# Changing a minibinder against EXL6

The target is Protein EXORDIUM-like 6 (EXL6) from Arabidopsis thaliana.

Target sequence: REPPSQIPNGTLDLSLLWYGQFTPTQKERVHDFIESLNFDAKEGLDPKVSAWWKVVESYQERFEVKDIYRQKKSNRTVAPRIKVKVVRSYVDEKMKYGKELTMGNGEKLVETAIGNMSKVVPVVLLSAQVRAHGVGFCDGTCQHNALAKIKGQKEPRRYIMVSNPEVECPGECAWPFHTADKGPRGMTYQPASGEVGADALVIQLATGLADLATNPDLTKSLFKSETTPYNDDVKKNHESSSMYIVDPATKCTRVFGSGAFPGFTGRIRVDPITGGAFNSHGINHLKFLIPSIWDPKTKSCWTPM

Starting binder: DKITVTVRVTDEGRTKTFKFTVDSPEEMREIMERIREIIEEMNPREVEITIHTSDPELAMMFAMIMAEMFRRMGFTEIYIHYKITNGKLTVEVEGERD

This is the structural model for those sequences.
């Protein structure tokens, strides 16, 4: 049991903290997306959100398959399932720490999301009214995976913080439902839910969950680069050999379908009823646009189509 | 730059191709109307519309208009795919129906 499990016991229990004001559609969309990660019934429509999540789950095979001895006796070729559950949902519409969130106040929100629960992963969702400082939003990331030191606990706790993409850098974090900051600025896709802030939030949450599930302790480098995956800005400013850790979903940022290239999603579908863009199906035949994730088996960004 | 539009309509495994060259934005409206007429006249089960342009905003607008046309005509499978070929932007909009 020397190789660390990146996921405890095949479950991922989430405690959601909604900081600020959110629409009913945003809340429903996030819950429906999370439930769709577990949904693999035969009568469900393909491609499924859960097929994407299976790529995330396959990262567990890596330390089983890569054992030094690779004995023929091992039958492990299938990764364990990771069941995702929301075990608490807490709403702070009054924004206890105001609209300008410091890193320290962000960690206090994480403590609130944890409460007395010893095994949850806190997810702090920030509304459009909130700006979070020191996290790197608008600088290549739209969700934040980190460790927080929690009062009264010896071990730091893993958490996800997700920005609301409609206001804080929408061209980066709400794309493709908003005109991109880079690349073409014309018309964009319609969100399948009817709300940019709901479907963009799902994209960023999906990225955060995938990156957490593939590297829950932030102790492993899955990919290293001397440059960022989206630009050479670091090369211009460095003499040093800085190494950048690129998580599997972050490695496939802005890829949603086959044939994607900078500024363009790749192949997507249009819902004949709503006109919304999607690439996958979840529970109740709901349609989602989810980001890609690096598939180590094919050494490419896995896309639903 | 020249804008080219290719329309492929397919029914029962047989494909017919229509090609248009557009020299100005004013001609684009006429081409979109002609495309609608082709689909109405031939009543195909599958349609693929391809536009080659150096203007990405025009390509995106064209794709959205064609996708909306497919929705109104009862197409149930609608796809949009942007590509770069030989340094030029290509957008494919596909529709299928029973």
């Amino acid at each position: 049991r020397e190789p660390p499990s990146q996921i405890p016991n095949g479950t991922l229990d989430l405690s959601l903290l909604w900081y600020g004001q959110f629409t009913p559609t945003q809340k429903e969309r996030v819950h429906d997306f999370i439930e769709s990660l577990n949904f693999d019934a035969k009568e469900g429509l393909d491609p499924k959100v859960s097929a994407w999540w299976k790529v995330v789950e396959s990262y567990q095979e890596r330390f089983e398959v890569k054992d030094i001895y690779r004995q023929k006796k091992s039958n492990r070729t299938v990764a364990p399932r990771i069941k995702v559950k929301v075990v608490r949902s807490y709403v702070d519409e009054k924004m206890k720490y105001g609209k300008e969130l410091t890193m320290g106040n962000g960690e206090k929100l994480v403590e609130t999301a944890i409460g007395n629960m010893s095994k949850v992963v806190p997810v702090v969702l920030l509304s459009a009214q909130v700006r979070a400082h020191g996290v790197g939003f608008c600088d290549g990331t739209c969700q934040h995976n980190a460790l927080a030191k929690i009062k009264g606990q010896k071990e730091p706790r893993r958490y996800i913080m997700v920005s609301n993409p409609e206001v804080e850098c929408p061209g980066e974090c709400a794309w493709p439902f908003h005109t991109a900051d880079k690349g073409p600025r014309g018309m964009t896709y319609q969100p399948a839910s009817g709300e940019v802030g709901a479907d963009a939030l799902v994209i960023q949450l999906a990225t955060g969950l995938a990156d957490l599930a593939t590297n829950p302790d932030l102790t492993k480098s899955l990919f290293k680069s001397e440059t960022t995956p989206y630009n050479d800005d670091v090369k211009k400013n460095h003499e040093s050999s800085s190494m950048y850790i690129v998580d599997p979903a972050t490695k496939c940022t802005r890829v949603f379908g086959s044939g994607a290239f900078p500024g363009f999603t790749g192949r997507i579908r249009v819902d004949p009823i709503t006109g919304g863009a999607f690439n996958s199906h979840g529970i109740n035949h709901l349609k989602f646009l989810i980001p890609s994730i690096w598939d180590p088996k094919t050494k490419s960004c896995w896309t639903p189509m | 730059d020249k804008i080219t539009v290719t329309v492929r309509v397919t029914d029962e495994g047989r494909t017919k191709t229509f090609k248009f060259t557009v020299d100005s934005p004013e001609e684009m409206r006429e081409i979109m109307e002609r495309i609608r007429e082709i689909i109405e006249e031939m009543n195909p089960r599958e349609v693929e519309i391809t536009i080659h342009t150096s203007d990405p905003e025009l390509a995106m607008m064209f794709a959205m208009i064609m996708a909306e046309m497919f929705r109104r005509m009862g197409f149930t499978e609608i796809y949009i795919h942007y590509k770069i070929t030989n340094g030029k932007l290509t957008v494919e909009v596909e529709g299928e129906r029973d």

All structures and binding outcomes here come from a prediction model, not from measurement.

## Round 1: L89M

L89M is predicted to diminish binding relative to the starting design, which remains the reference. Either side chain on binder strand 5 touches target Phe264, but binder Tyr82 loses contact with target Phe261. Flexible methionine may support this aromatic patch less well.

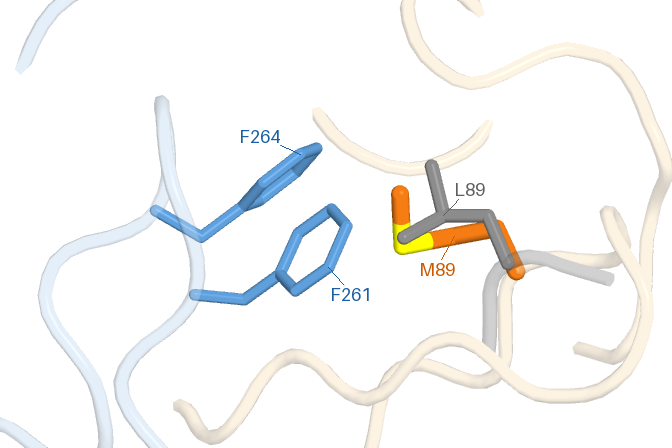
L89M near target Phe261 and Phe264, with the old side chain gray, the new one orange and target residues blue. The close-ups each come from a single predicted structure, whose polar contacts are dashed; some don't hold up in repeat predictions, and the text doesn't count them.

## Round 2: M60F/A67V

With M60F/A67V, computed binding goes up, giving a new reference. On binder helix 2, Phe60 spreads across target Gly186 through Tyr189, where methionine reached only Met187. Val67 meets target Val270 more fully, although binder Ile80 leaves target Ile268. Extra hydrophobic burial may explain the gain, but neither change is tested alone.

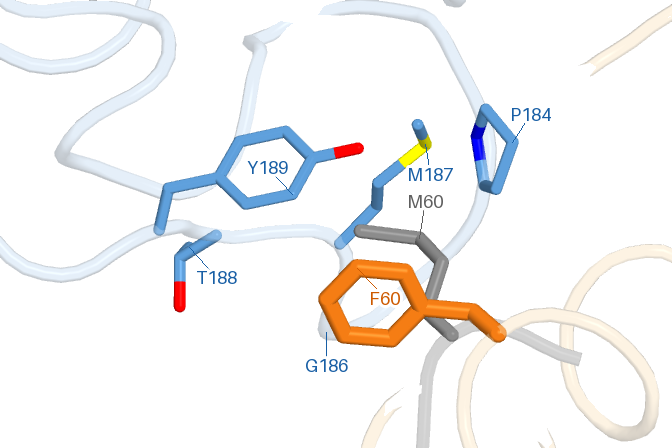
M60F with target Pro184, Gly186, Met187, Thr188 and Tyr189.

## Round 3: I78L

I78L underperforms in silico and is dropped. This strand 4 position keeps its backbone hydrogen bond to target Val270 and its packing against Val270 and Pro272, while binder Tyr79 loses target Met305. Beta-branched isoleucine generally suits strands and may position its neighbor better.

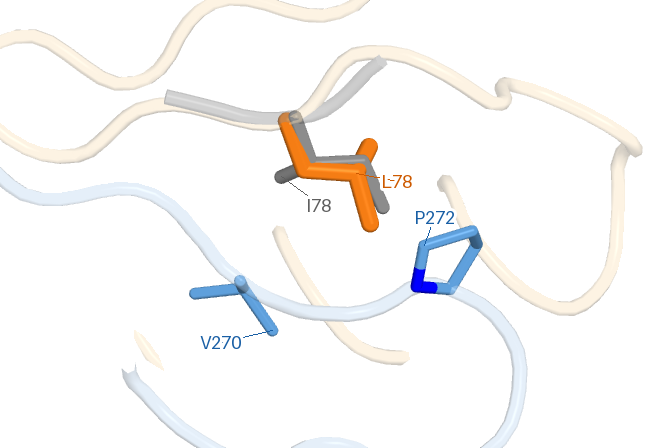
I78L beside target Val270 and Pro272.

## Round 4: K83V/I84W

K83V/I84W is predicted to be neutral, so the reference stands. Binder position 83 still only grazes target Phe261, and Trp84 rests against that ring as isoleucine did. Binder Tyr82 trades packing with target Met187 for a hydrogen bond to Tyr189. The larger tryptophan itself finds no new partner.

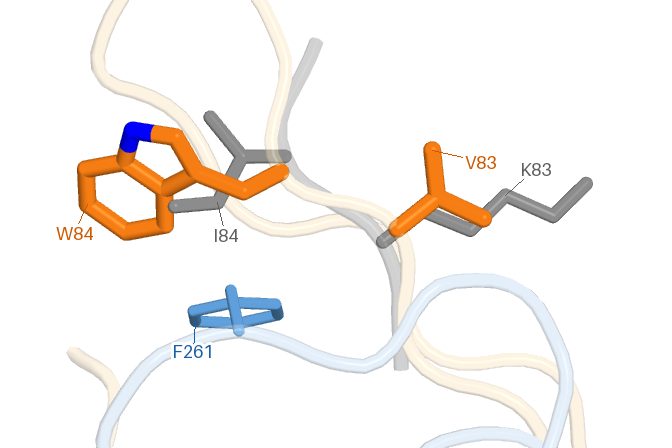
K83V/I84W next to target Phe261.

## Round 5: I65E/V67A

I65E/V67A is predicted to boost binding slightly, and both changes carry forward. Binder position 65 has no lasting target contact before or after. Alanine largely withdraws from target Val270, yet binder Arg71 gains a hydrogen bond to the target Asp271 backbone, and binder Ile80 regains target Ile268. A smaller residue may let these neighbors settle.

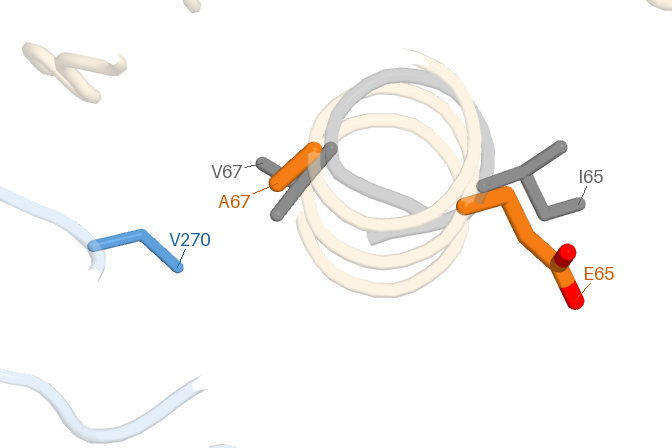
I65E/V67A with target Val270.

## Round 6: I78F/L89M

Computed binding goes down sharply with I78F/L89M, and the pair is discarded. The binder can no longer be placed reliably, so its contacts cannot be interpreted. Phenylalanine may be too bulky beside target Val270 and Pro272, but L89M, unfavorable on its own earlier, could share the blame.

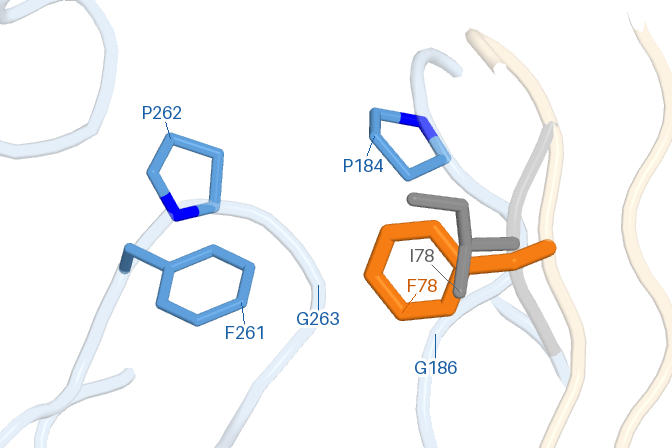
I78F, with the old binder overlaid on the new pose, near target Pro184, Gly186, Phe261, Pro262 and Gly263.

## Round 7: M61K/E77W/Y79E

M61K/E77W/Y79E leaves computed binding about level and is not kept. Binder Trp77 lies against target Arg269, giving up glutamate's salt bridge, while binder Glu79 retains tyrosine's partners and adds a bridge to target Arg267. One charge pair may offset the other. Neither residue at binder position 61 steadily touches the target.

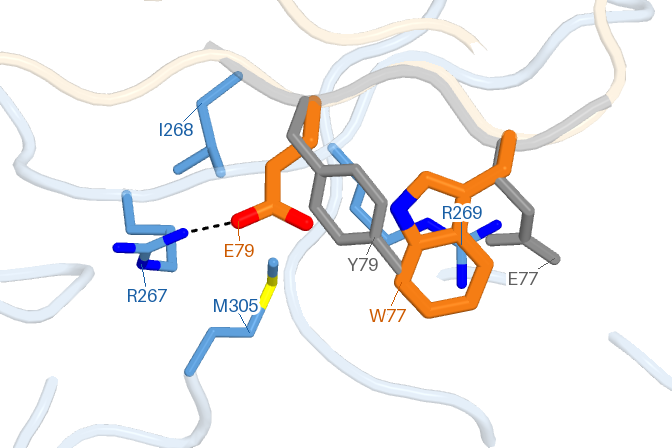
E77W/Y79E with target Arg267, Ile268, Arg269 and Met305.

## Round 8: M64L/A67V

M64L/A67V is predicted to destabilize the complex, so the reference holds. Binder Met64 rested against target Tyr189, whereas leucine only brushes Thr188. Binder Val67 reaches target Val270, but the bond from binder Arg71 to target Asp271 disappears. These losses plausibly outweigh the added packing.

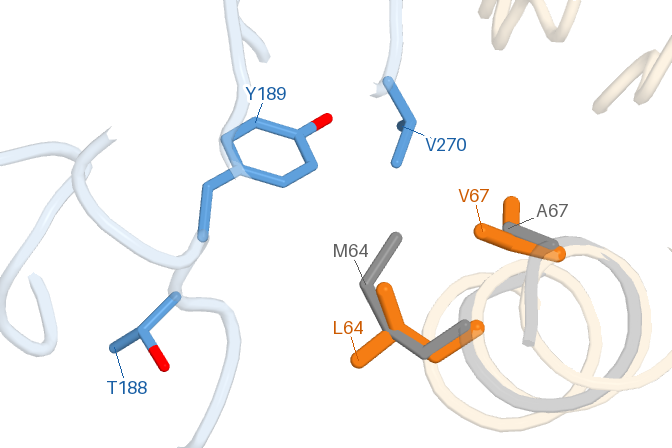
M64L/A67V near target Thr188, Tyr189 and Val270.

## Round 9: M61K/Y82I

M61K/Y82I outperforms the reference in silico and replaces it. Binder Tyr82 touched target Met187, Phe261 and Phe264; isoleucine keeps only Phe264, and binder Lys61 has no steady partner. The contacts do not explain this gain. Isoleucine may suit strand 4 better, though its effect is not isolated.

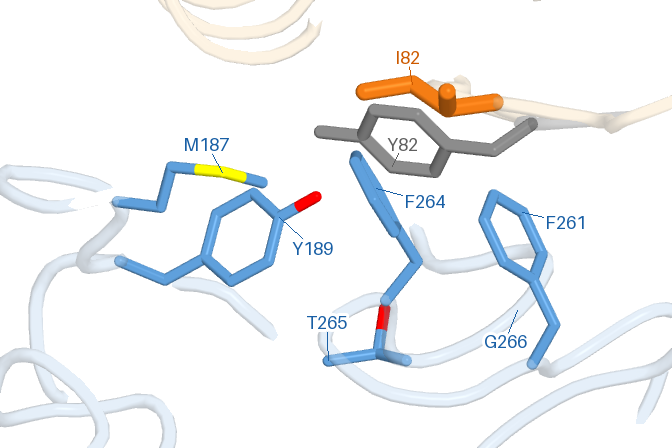
Y82I among target Met187, Tyr189, Phe261 and Phe264.

## Round 10: E65I/A67V

E65I/A67V is predicted to be neutral and is set aside. Binder position 65 stays clear of the target, while Val67 meets target Val270. Binder Arg71 and Ile80 lose the contacts gained in round 5, and Glu77 loses its salt bridge. New packing, including binder His81 against target Gly266, may compensate.

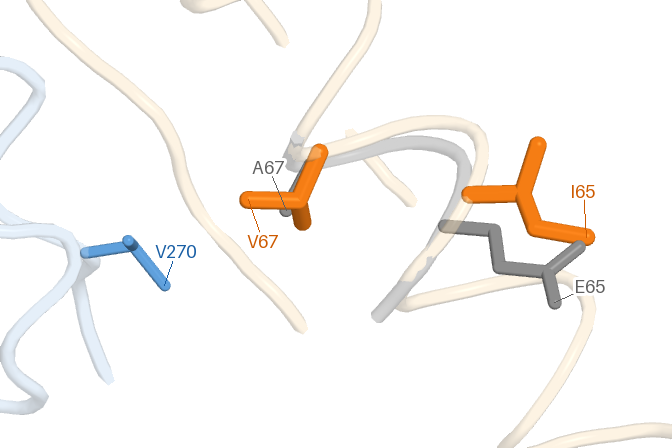
E65I/A67V with target Val270.

## Round 11: M64L/E77W/Y79E

Computed binding hardly moves with M64L/E77W/Y79E, and the reference stays. Here binder Leu64 keeps contact with target Tyr189. Binder Trp77 again forfeits the bridge to target Arg269, and Glu79 pairs with target Arg267 while binder Glu94 lets go of it. The new bridge seems merely to replace an existing one.

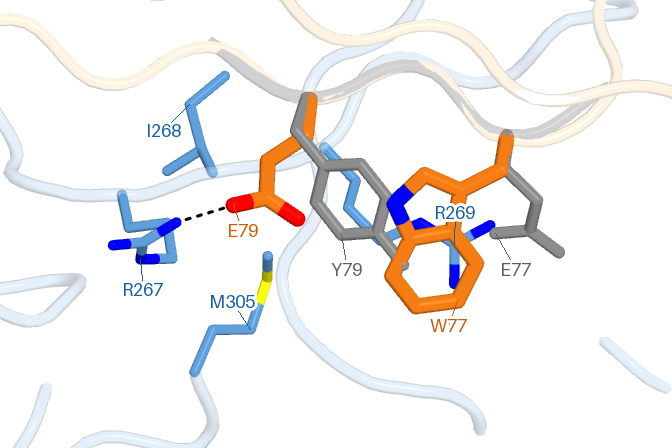
E77W/Y79E beside target Arg267, Ile268, Arg269 and Met305.

## Round 12: Y79M/H81D/I82V/K83I

Y79M/H81D/I82V/K83I is predicted to be deleterious and is dropped. Along binder strand 4, Met79 loses tyrosine's reach to target Arg269 and Met305, and Asp81 exchanges a hydrogen bond to the target Ser258 backbone for a salt bridge with Arg267. Val82 adds target Phe261, which position 83 still only skims. The losses may dominate, but no single change can be blamed.

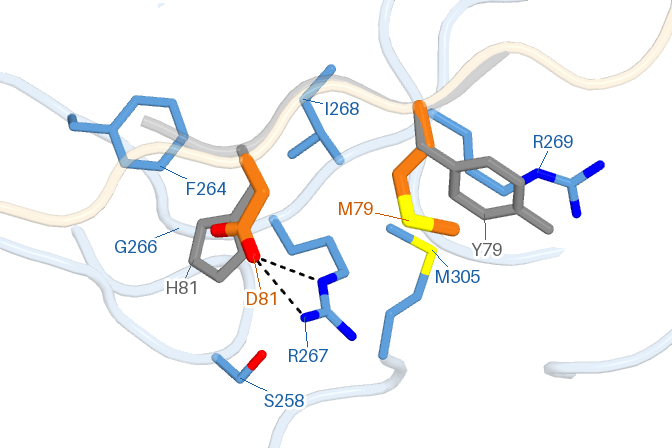
Y79M/H81D near target Ser258, Arg267, Arg269 and Met305.

## Round 13: M64L/A67V

Applied to the round 9 reference, M64L/A67V underperforms in silico and is rejected. As in round 8, binder Leu64 slips off target Tyr189, and Val67 meets target Val270 while Arg71 loses target Asp271. Binder Ile80 also leaves target Ile268. The repeat suggests that this pair seats helix 2 poorly.

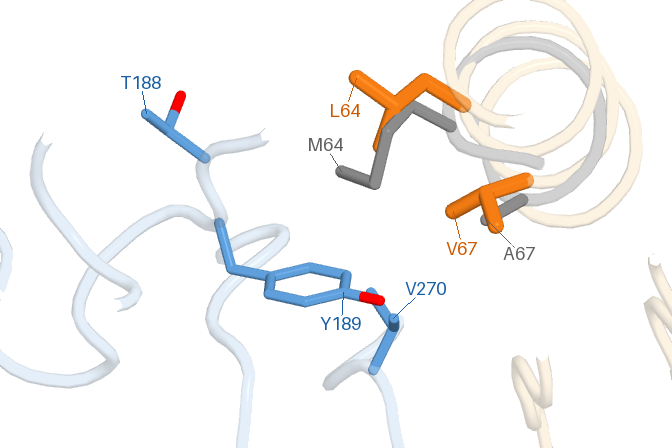
M64L/A67V with target Thr188, Tyr189 and Val270.

## Round 14: E30R/F60M/K61M/M64L/E65I

E30R/F60M/K61M/M64L/E65I is predicted to stabilize the complex slightly and becomes the reference. Binder Leu64 spans target Met187, Thr188 and Tyr189, where methionine touched only Tyr189. Met61 and Ile65 replace charged binder residues and gain contact with target Met187, while Met60 keeps target Tyr189 and trades Met187 and Thr188 for Pro184. Arg30, on binder helix 1, makes no steady target contact. A shared hydrophobic surface around Met187 may explain the small gain.

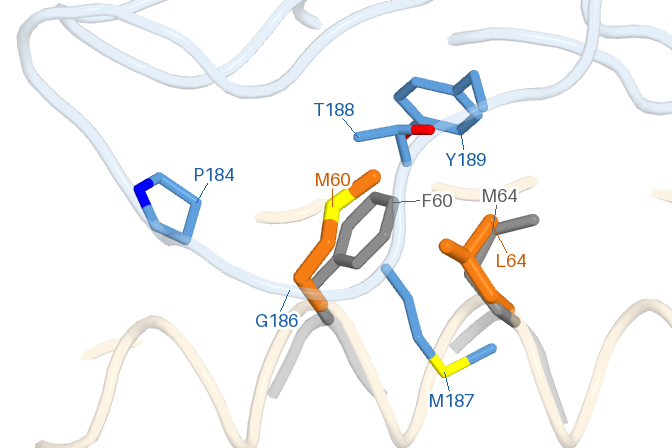
F60M/M64L with target Pro184, Gly186, Met187, Thr188 and Tyr189.

## The resulting design: E30R/M64L/Y82I

Round 14 gives the best design, with predicted binding far above the start and a confidently modelled interface. After reversions, its net changes are E30R/M64L/Y82I.

Final binder: DKITVTVRVTDEGRTKTFKFTVDSPEEMRRIMERIREIIEEMNPREVEITIHTSDPELAMMFALIMAEMFRRMGFTEIYIHIKITNGKLTVEVEGERD

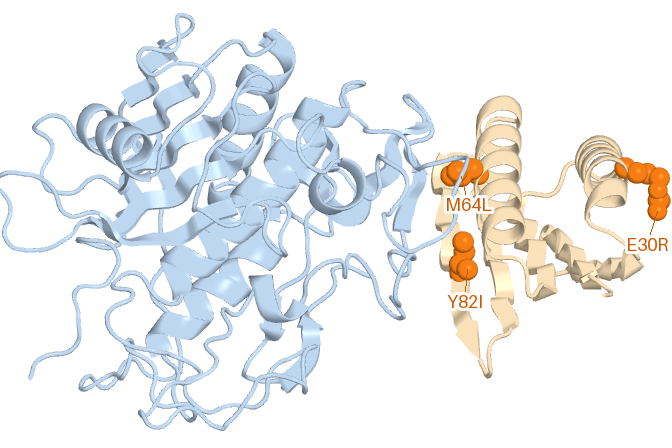
The final complex, with the target pale blue, the binder pale orange and side chains that differ from the start as orange spheres.

## What EXL6 wants from a binder

The predictions favor a binder strand whose Ile78 and Ile80 pair through their backbones with target Val270 and Ile268. Isoleucine is preferred at 78: leucine lowers computed binding, and phenylalanine, together with L89M, lowers it greatly.

Around this strand, the best design keeps Glu77 and Glu94 opposite target Arg269 and Arg267, a broad Tyr79 across both arginines, and His81 and Arg71 as hydrogen bond partners for target backbone. Rearranging the salt bridges brings no predicted gain. Target Phe261 and Phe264 appear suited by aliphatic binder residues at 82, 84 and 89, with leucine favored over methionine at 89.

On helix 2, the predictions lean toward hydrophobic residues at 60, 61, 64 and 65, covering the target loop around Met187 and Tyr189, and a small alanine at 67. Leu64 and Val67 are each tolerated in some backgrounds, but their combination lowers computed binding both times it is tried and is best avoided.